# Nanobody mutations against peptide deformylase

Target, peptide deformylase: MSIQKVIRMGHPLLRQTAQTLTKEEILAESTQKLVQDMLDTMEEEQGIGIAAPQIGVSKQVALIGIPEESARYPQTESSPLIVVINPVITVLDETQQGFWEGCLSVPGLRGFVQRPRKVQIDYLDLNAQAQTIIAEDFLATVFQHELDHLFGKLYVDRITDLSKLSYMEEFVQFWAENPEAYKND

Starting nanobody, numbered sequentially: EVQLVESGGGLVQPGGSLRLSCAASGFTFSSSIMSWVRQAPGKGLEWIGRIYGAGLTRYNPSLKSLVTISRDNSKNTLYLQMNSLRAEDTATYYCAKEEPILDYQFFMRFEMKYWGQGTTVTVSS

Folding the sequences together gives this model.
Amino acid sequence: MSIQKVIRMGHPLLRQTAQTLTKEEILAESTQKLVQDMLDTMEEEQGIGIAAPQIGVSKQVALIGIPEESARYPQTESSPLIVVINPVITVLDETQQGFWEGCLSVPGLRGFVQRPRKVQIDYLDLNAQAQTIIAEDFLATVFQHELDHLFGKLYVDRITDLSKLSYMEEFVQFWAENPEAYKND
Amino acid sequence: EVQLVESGGGLVQPGGSLRLSCAASGFTFSSSIMSWVRQAPGKGLEWIGRIYGAGLTRYNPSLKSLVTISRDNSKNTLYLQMNSLRAEDTATYYCAKEEPILDYQFFMRFEMKYWGQGTTVTVSS
């Protein structure tokens, strides 16, 4: 069993810029174990992504789940899970879009966050090979959310209207299907 | 049309080993999430584990030491290696294609949407 404790908002490690990995480090067994620990933790917590800092490891490694809808985006091989190492994110379309985000490190809460709708992610995979993905819509938000963790940012930092920060139960009951919850003020 | 066909079941002695296969067709196998599930006589379904397209795996903690899931993407085939088999491992073994489903924004669960017919393993002297 390799489920790790998820550290929560307030833990100083979540506010650090994580270290990049060398090619030798990426290929090492310790990175394979790290990725397995992250996957086990993400699945146990039912997350759509996880970053290494969230399990107490200050390295630039993230896992991104790809929903069925995202299979429409260009990739050499479709996979519902992407391992992202040493990423660089470039905004391709700064038009803002809003989603209610949640985070394993901010348990029990949802908050409305606006982000650019289209981004490019350049990263290294587990074979230390360069990869590029262009993400739009919800997938763009997922990448930006998870990659923020590698640079000491949490989604709560990006909330502009704090009346749109809610406990999960209240979010489900009052906001999830309410059109006013998704309006940009 | 998604098709999953298990094979390799049969009678095996306690302490023995067996490798099950699942031939897949009708979808892009290399990017799929695949799983193994078993059902002992008179019992409910027991999830064994899953494997992602690139080979990352997750196992039922109670079975982790007994099984290894692997895949050969060039042959569209999923495998289950079982070792040190015991009588309680007698079951019908199914492969399944899992689908990730978003329940709420930023939550995800898995649904086993497509199943094979199963292959029976009997562990007995």

All structures were computed rather than measured, so every effect on binding is a prediction.

## 1. Y104R

The binder's Y104, in CDR3, lay against target M168 and V172. With arginine there, predicted binding was much weaker, and the starting design remained the baseline. No reliable pose emerged, possibly because a charged side chain suited that nonpolar patch poorly.

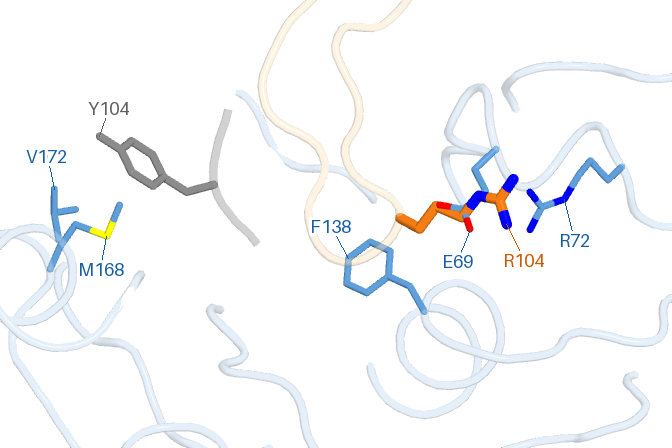
Y104R overlaid on the baseline pose, with the old side chain gray, the new one orange and target residues, including M168 and V172, blue. Throughout, dashed lines are the polar contacts of just the one model drawn; the description keeps to bonds found in a majority of the models.

## 2. L102F

L102 in CDR3, which touched target P67 and F138, became phenylalanine. Predicted binding was stronger, and this variant became the baseline. F102 kept both contacts and added target I48, G65 and I66, suggesting that the ring filled a largely hydrophobic hollow more fully. Elsewhere, binder P100 reached target P80, while binder Y104 left target M168 and V172.

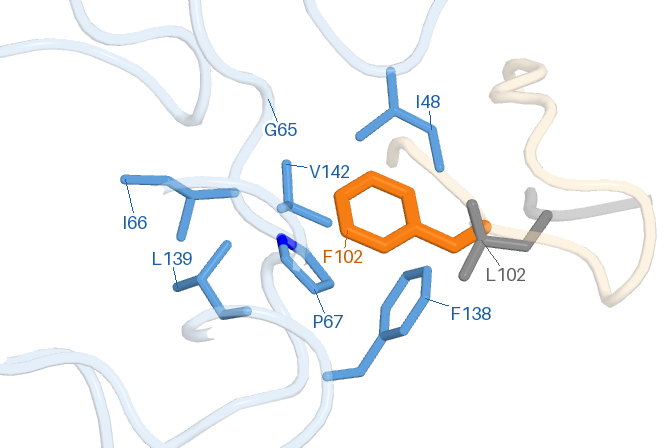
L102F among target I48, G65, I66, P67 and F138.

## 3. F106I

Isoleucine replaced CDR3's F106, whose ring rested against target I48, E101, G102, F138 and H145. The mutation made predicted binding far weaker. The binder could not be placed with confidence; a shorter, branched side chain probably could not cover the same surface as the flat ring.

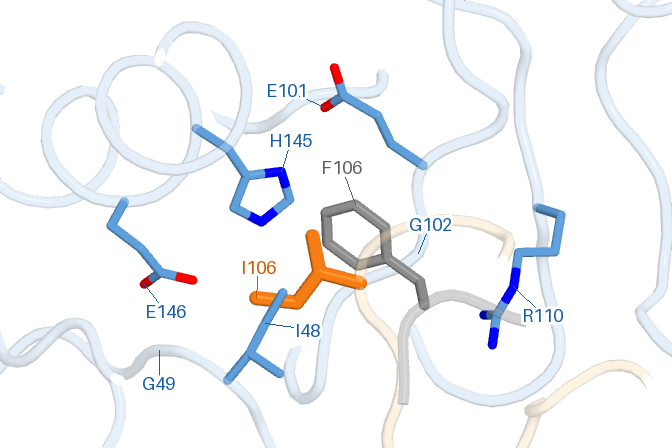
F106I near target I48, E101, G102 and H145.

## 4. R50Q and Y52W

Both mutations fell in CDR2. R50 formed a salt bridge with target E43, while Y52 hydrogen-bonded to the same glutamate and touched target L39 and L81. Predicted binding was much weaker, with no dependable pose. Losing the positive charge or crowding the site with tryptophan could each have been responsible.

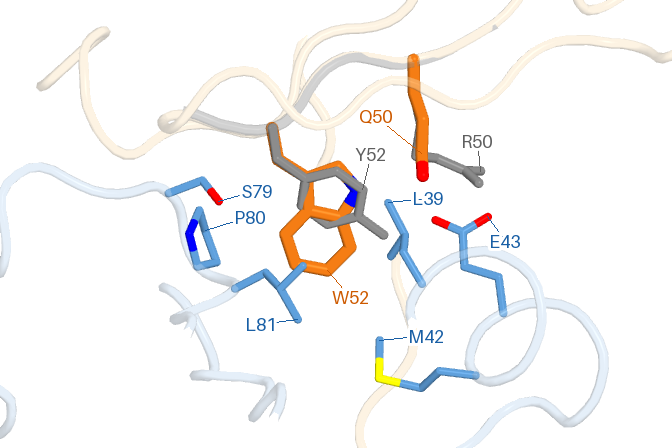
R50Q and Y52W overlaid on the baseline pose, near target L39, E43 and L81.

## 5. Y52M

This step changed only binder Y52, the neighbor of target L39, E43 and L81. Methionine gave far weaker predicted binding and left the complex uncertain. Hydrophobicity alone was apparently insufficient, since methionine offered neither a rigid ring nor a hydroxyl for target E43.

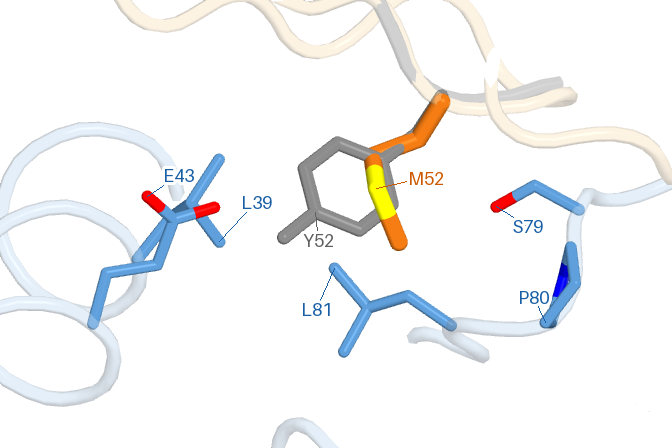
Y52M overlaid on the baseline pose, beside target L39, E43 and L81.

## 6. Y52F and P100R

Y52F removed the binder hydroxyl that bonded to target E43, and P100R replaced a CDR3 proline resting on target P80. Together they left predicted binding much weaker. No trustworthy pose was found. The missing hydrogen bond was a plausible cause, but so was a long, charged side chain beside the target's proline.

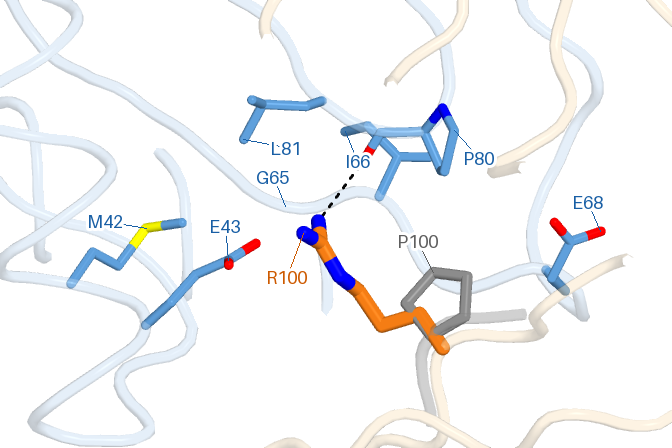
P100R near target I66, E68 and P80.

## 7. P100A and Y104K

In the baseline's CDR3, P100 touched target P80 and Y104 touched target A176. When they became alanine and lysine, predicted binding was far weaker and the binder's placement was unclear. Together with step 1, this suggested that position 104 tolerated positive charge poorly, although removing the proline might also have loosened the loop.

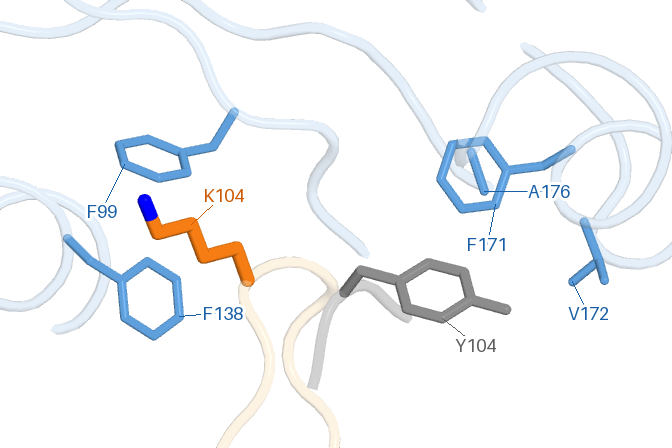
Y104K near target F171, V172 and A176.

## 8. P100I and F107R

Isoleucine replaced binder P100, next to target P80, and arginine replaced CDR3's F107, which lay on target Q46 and M168. The pair gave stronger predicted binding and joined the baseline. I100 contacted target I66 and P67 as well as P80, whereas R107 only grazed target Q46 and I48. Binder M108 gained target M42, though F102 and F106 gave up some contacts. The wider nonpolar reach of I100 was a plausible contributor, but neither mutation was tested alone.

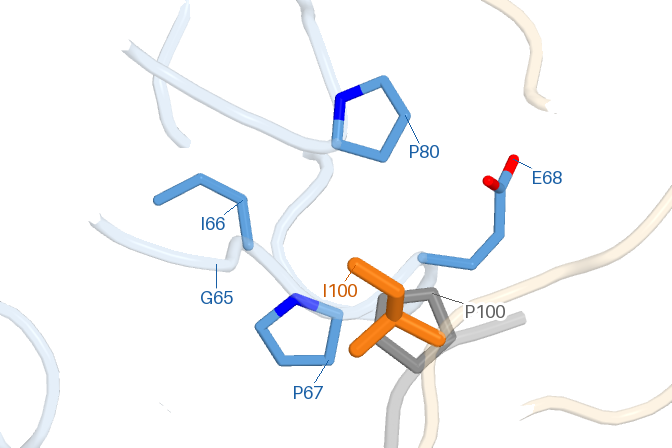
P100I beside target I66, P67, E68 and P80.

## 9. I100F and R109W

Aromatic residues replaced two CDR3 side chains: I100, which sat on target I66, P67 and P80, and R109, which brushed target Q46. Predicted binding came out weaker. F100 traded the isoleucine's contacts for target G65, and W109 found no consistent partner. The ring may have fitted less well than isoleucine, though its effect could not be separated from the tryptophan's.

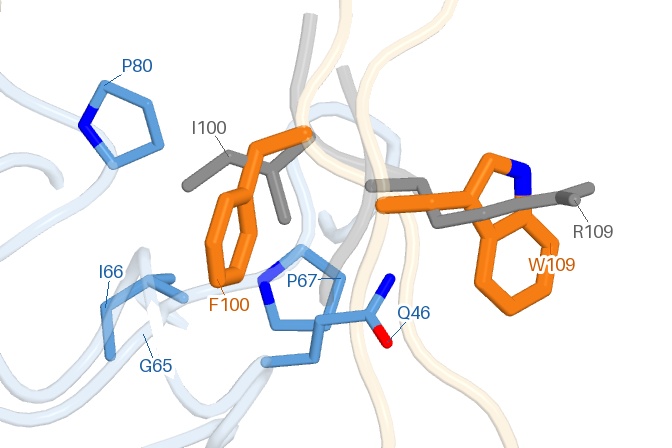
I100F and R109W with target Q46, G65, I66, P67 and P80.

## 10. R58K and F102D

R58 in CDR2 touched target L39 and formed salt bridges with target D40 and E43, while binder F102 lay among target I48, P67 and F138. With lysine and aspartate in their places, predicted binding was much weaker, and no credible pose remained. Burying a carboxylate among nonpolar residues was probably costly, but the lysine could also have contributed.

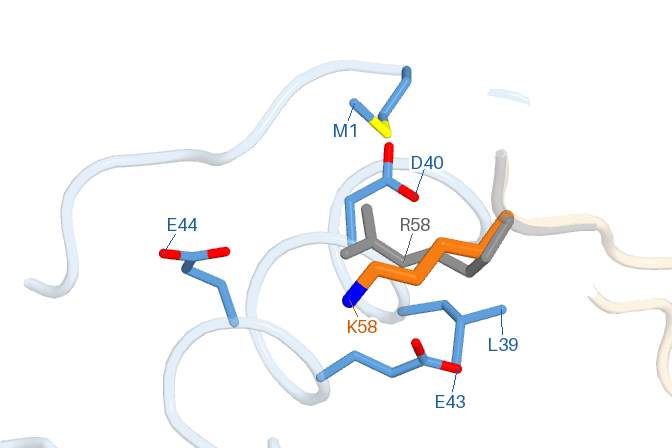
R58K overlaid on the baseline pose, near target L39, D40 and E43.

## 11. M108Y

M108 in CDR3 touched target M42 and I48, and its backbone hydrogen-bonded to that of target Q46. Tyrosine here made predicted binding far weaker. Y108 kept both nonpolar partners and added target G47, but the backbone bond disappeared. The stiff ring may have shifted the loop where flexible methionine had fitted.

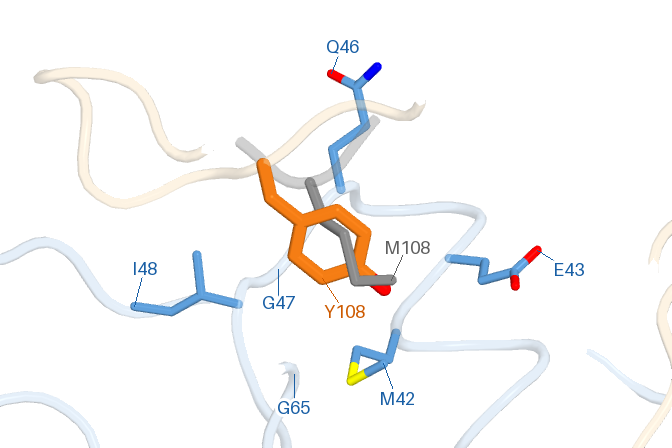
M108Y among target M42, Q46, G47 and I48.

## 12. L56T and F106M

Threonine replaced CDR2's L56, which rested on target V35 and L39, and methionine replaced binder F106, by now resting on target F138. Much weaker predicted binding followed, without a well-defined pose. Both mutations reduced nonpolar bulk, and either could have explained the loss.

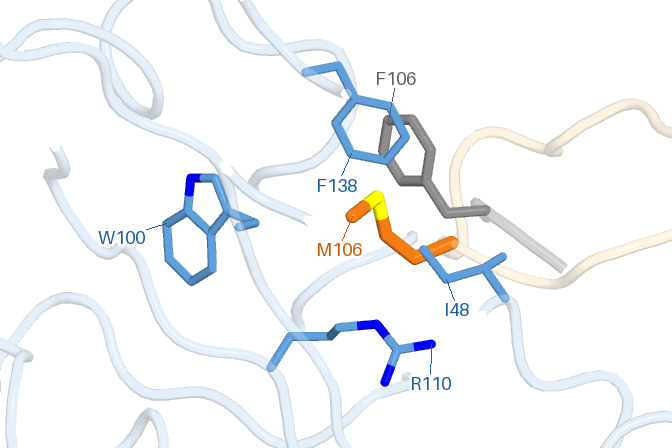
F106M near target I48, W100, R110 and F138.

## 13. L56D and I100Y

Binder L56, against target V35 and L39, became aspartate, and binder I100, against target I66, P67 and P80, became tyrosine. Predicted binding was far weaker, and the modeled complex was unreliable. Aspartate likely suited the hydrophobic face of the target helix poorly, and tyrosine may have been too large for its site.

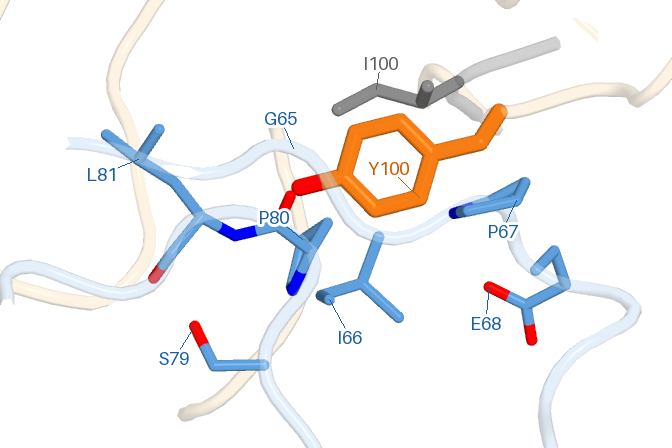
I100Y overlaid on the baseline pose, near target I66, P67 and P80.

## 14. R58K

Here lysine alone replaced binder R58, the salt-bridge partner of target D40 and E43. Although the charge was preserved, predicted binding was much weaker. K58 only skimmed those acids, and binder R50 packed less closely against target E43. Arginine's longer reach and broad, hydrogen-bonding guanidinium group probably mattered. The loss in step 10 therefore could not be assigned to F102D.

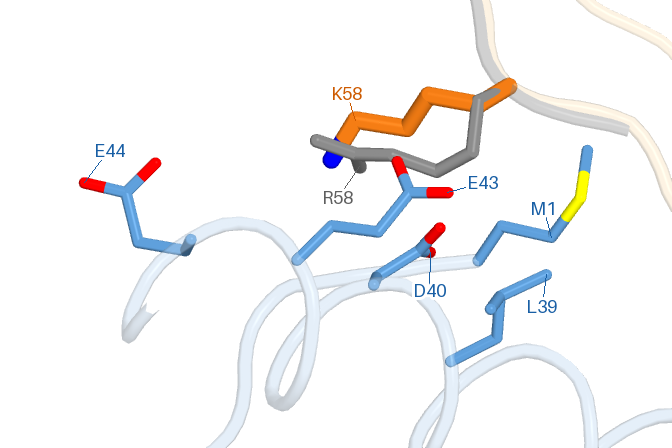
R58K beside target D40, E43 and E44.

## 15. S31N

S31 in CDR1 hydrogen-bonded to the backbone of target S78 and touched target S79. Asparagine left predicted binding essentially unchanged, and the baseline kept serine. N31 made the same contacts, suggesting that either small polar side chain could serve.

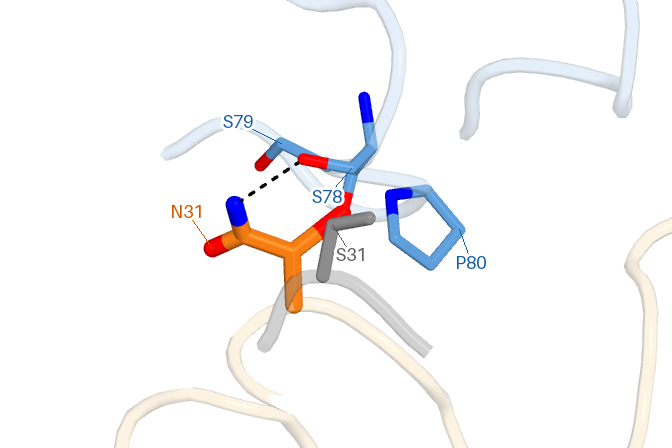
S31N beside target S78, S79 and P80.

## 16. A54L and F106Y

Leucine replaced CDR2's A54, which had no stable target contact, and tyrosine replaced binder F106, on target F138. Predicted binding grew stronger, and both mutations entered the baseline. L54 lightly touched target V83 and L126, Y106 stayed on target F138, and binder F102 regained target G65. These modest changes did not clearly explain the gain or show which mutation produced it.

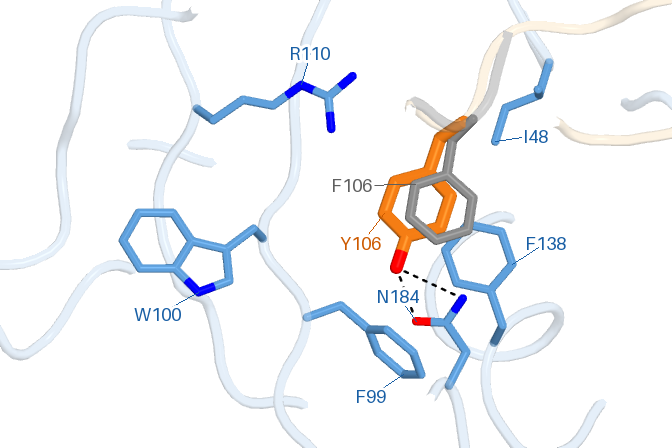
F106Y near target F99, W100, R110 and F138.

## 17. L56D and Y59T

In CDR2, L56 lay along target V35, Q36 and L39, while Y59 just reached target M1. Changing them to aspartate and threonine made predicted binding far weaker, with no convincing pose. As in step 13, a charge against the helix's nonpolar face was a likely cause, though L56D again had a companion mutation.

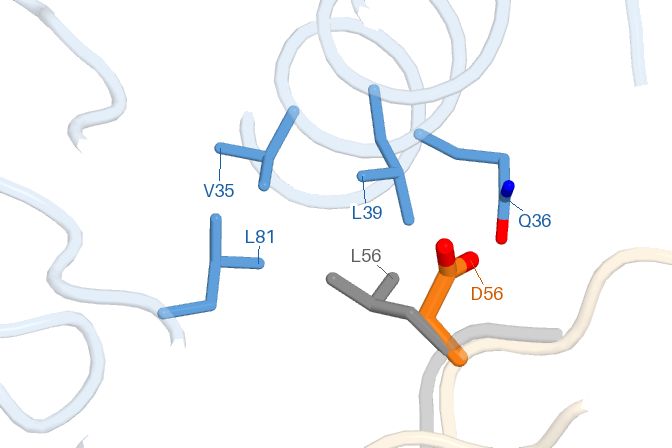
L56D overlaid on the baseline pose, beside target V35, Q36 and L39.

## 18. Y52I and Y106L

Aliphatic residues replaced two binder tyrosines: Y52, which touched target L39 and L81 and bonded to E43, and Y106, which touched target F138. The result was much weaker predicted binding. I52 retained only target L39, L106 still met target F138, and binder I100 lost target I66 and a backbone hydrogen bond with target E68. Given steps 3 and 5, losing either aromatic side chain could have mattered.

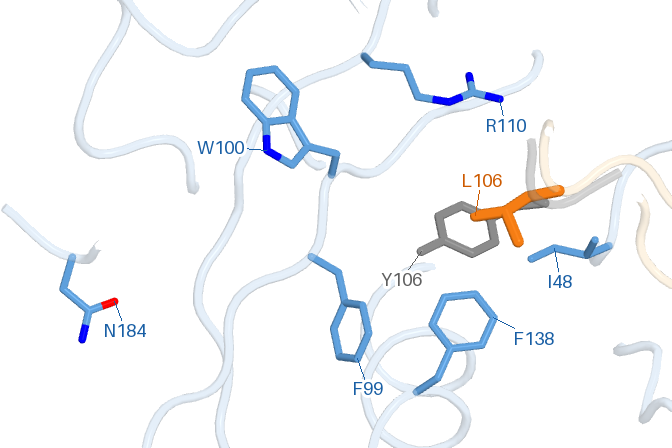
Y106L near target I48, W100 and F138.

## The best design and what the predictions favored

The best design came from step 16 and carried A54L, P100I, L102F, F106Y and F107R. Its predicted binding was much stronger than that of the starting nanobody, and its interface was modeled with confidence.

Final sequence: EVQLVESGGGLVQPGGSLRLSCAASGFTFSSSIMSWVRQAPGKGLEWIGRIYGLGLTRYNPSLKSLVTISRDNSKNTLYLQMNSLRAEDTATYYCAKEEIIFDYQYRMRFEMKYWGQGTTVTVSS

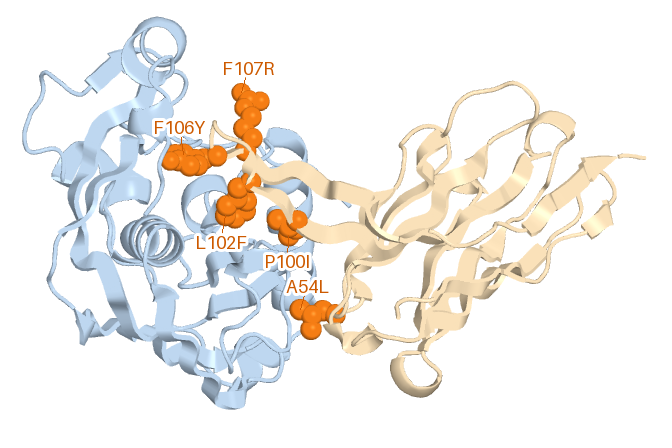
The final complex, with the target pale blue, the binder pale orange and side chains that differ from the start as orange spheres.

In CDR2, the predictions favored side chains matching both the acidic and nonpolar parts of a target helix. Binder R50 and Y52 engaged target E43, binder R58 bridged target D40 and E43, and binder L56 covered target V35 and L39. Single mutations supported tyrosine at 52 and arginine at 58, while the evidence for R50 and L56 came only from pairs.

In CDR3, they favored hydrophobic side chains of particular shapes: phenylalanine at 102 among target I48, P67 and F138, an aromatic ring at 106 against target F138, and flexible methionine at 108, with its backbone bonded to target Q46. Isoleucine appeared to suit position 100, although, like L54 and R107, it was never tested alone.

The predictions disfavored lysine at binder position 58, tyrosine at 108, positive charge at 104 and nonaromatic residues at 52 or 106. Less certainly, they also argued against polar residues at 56 and large rings at 100.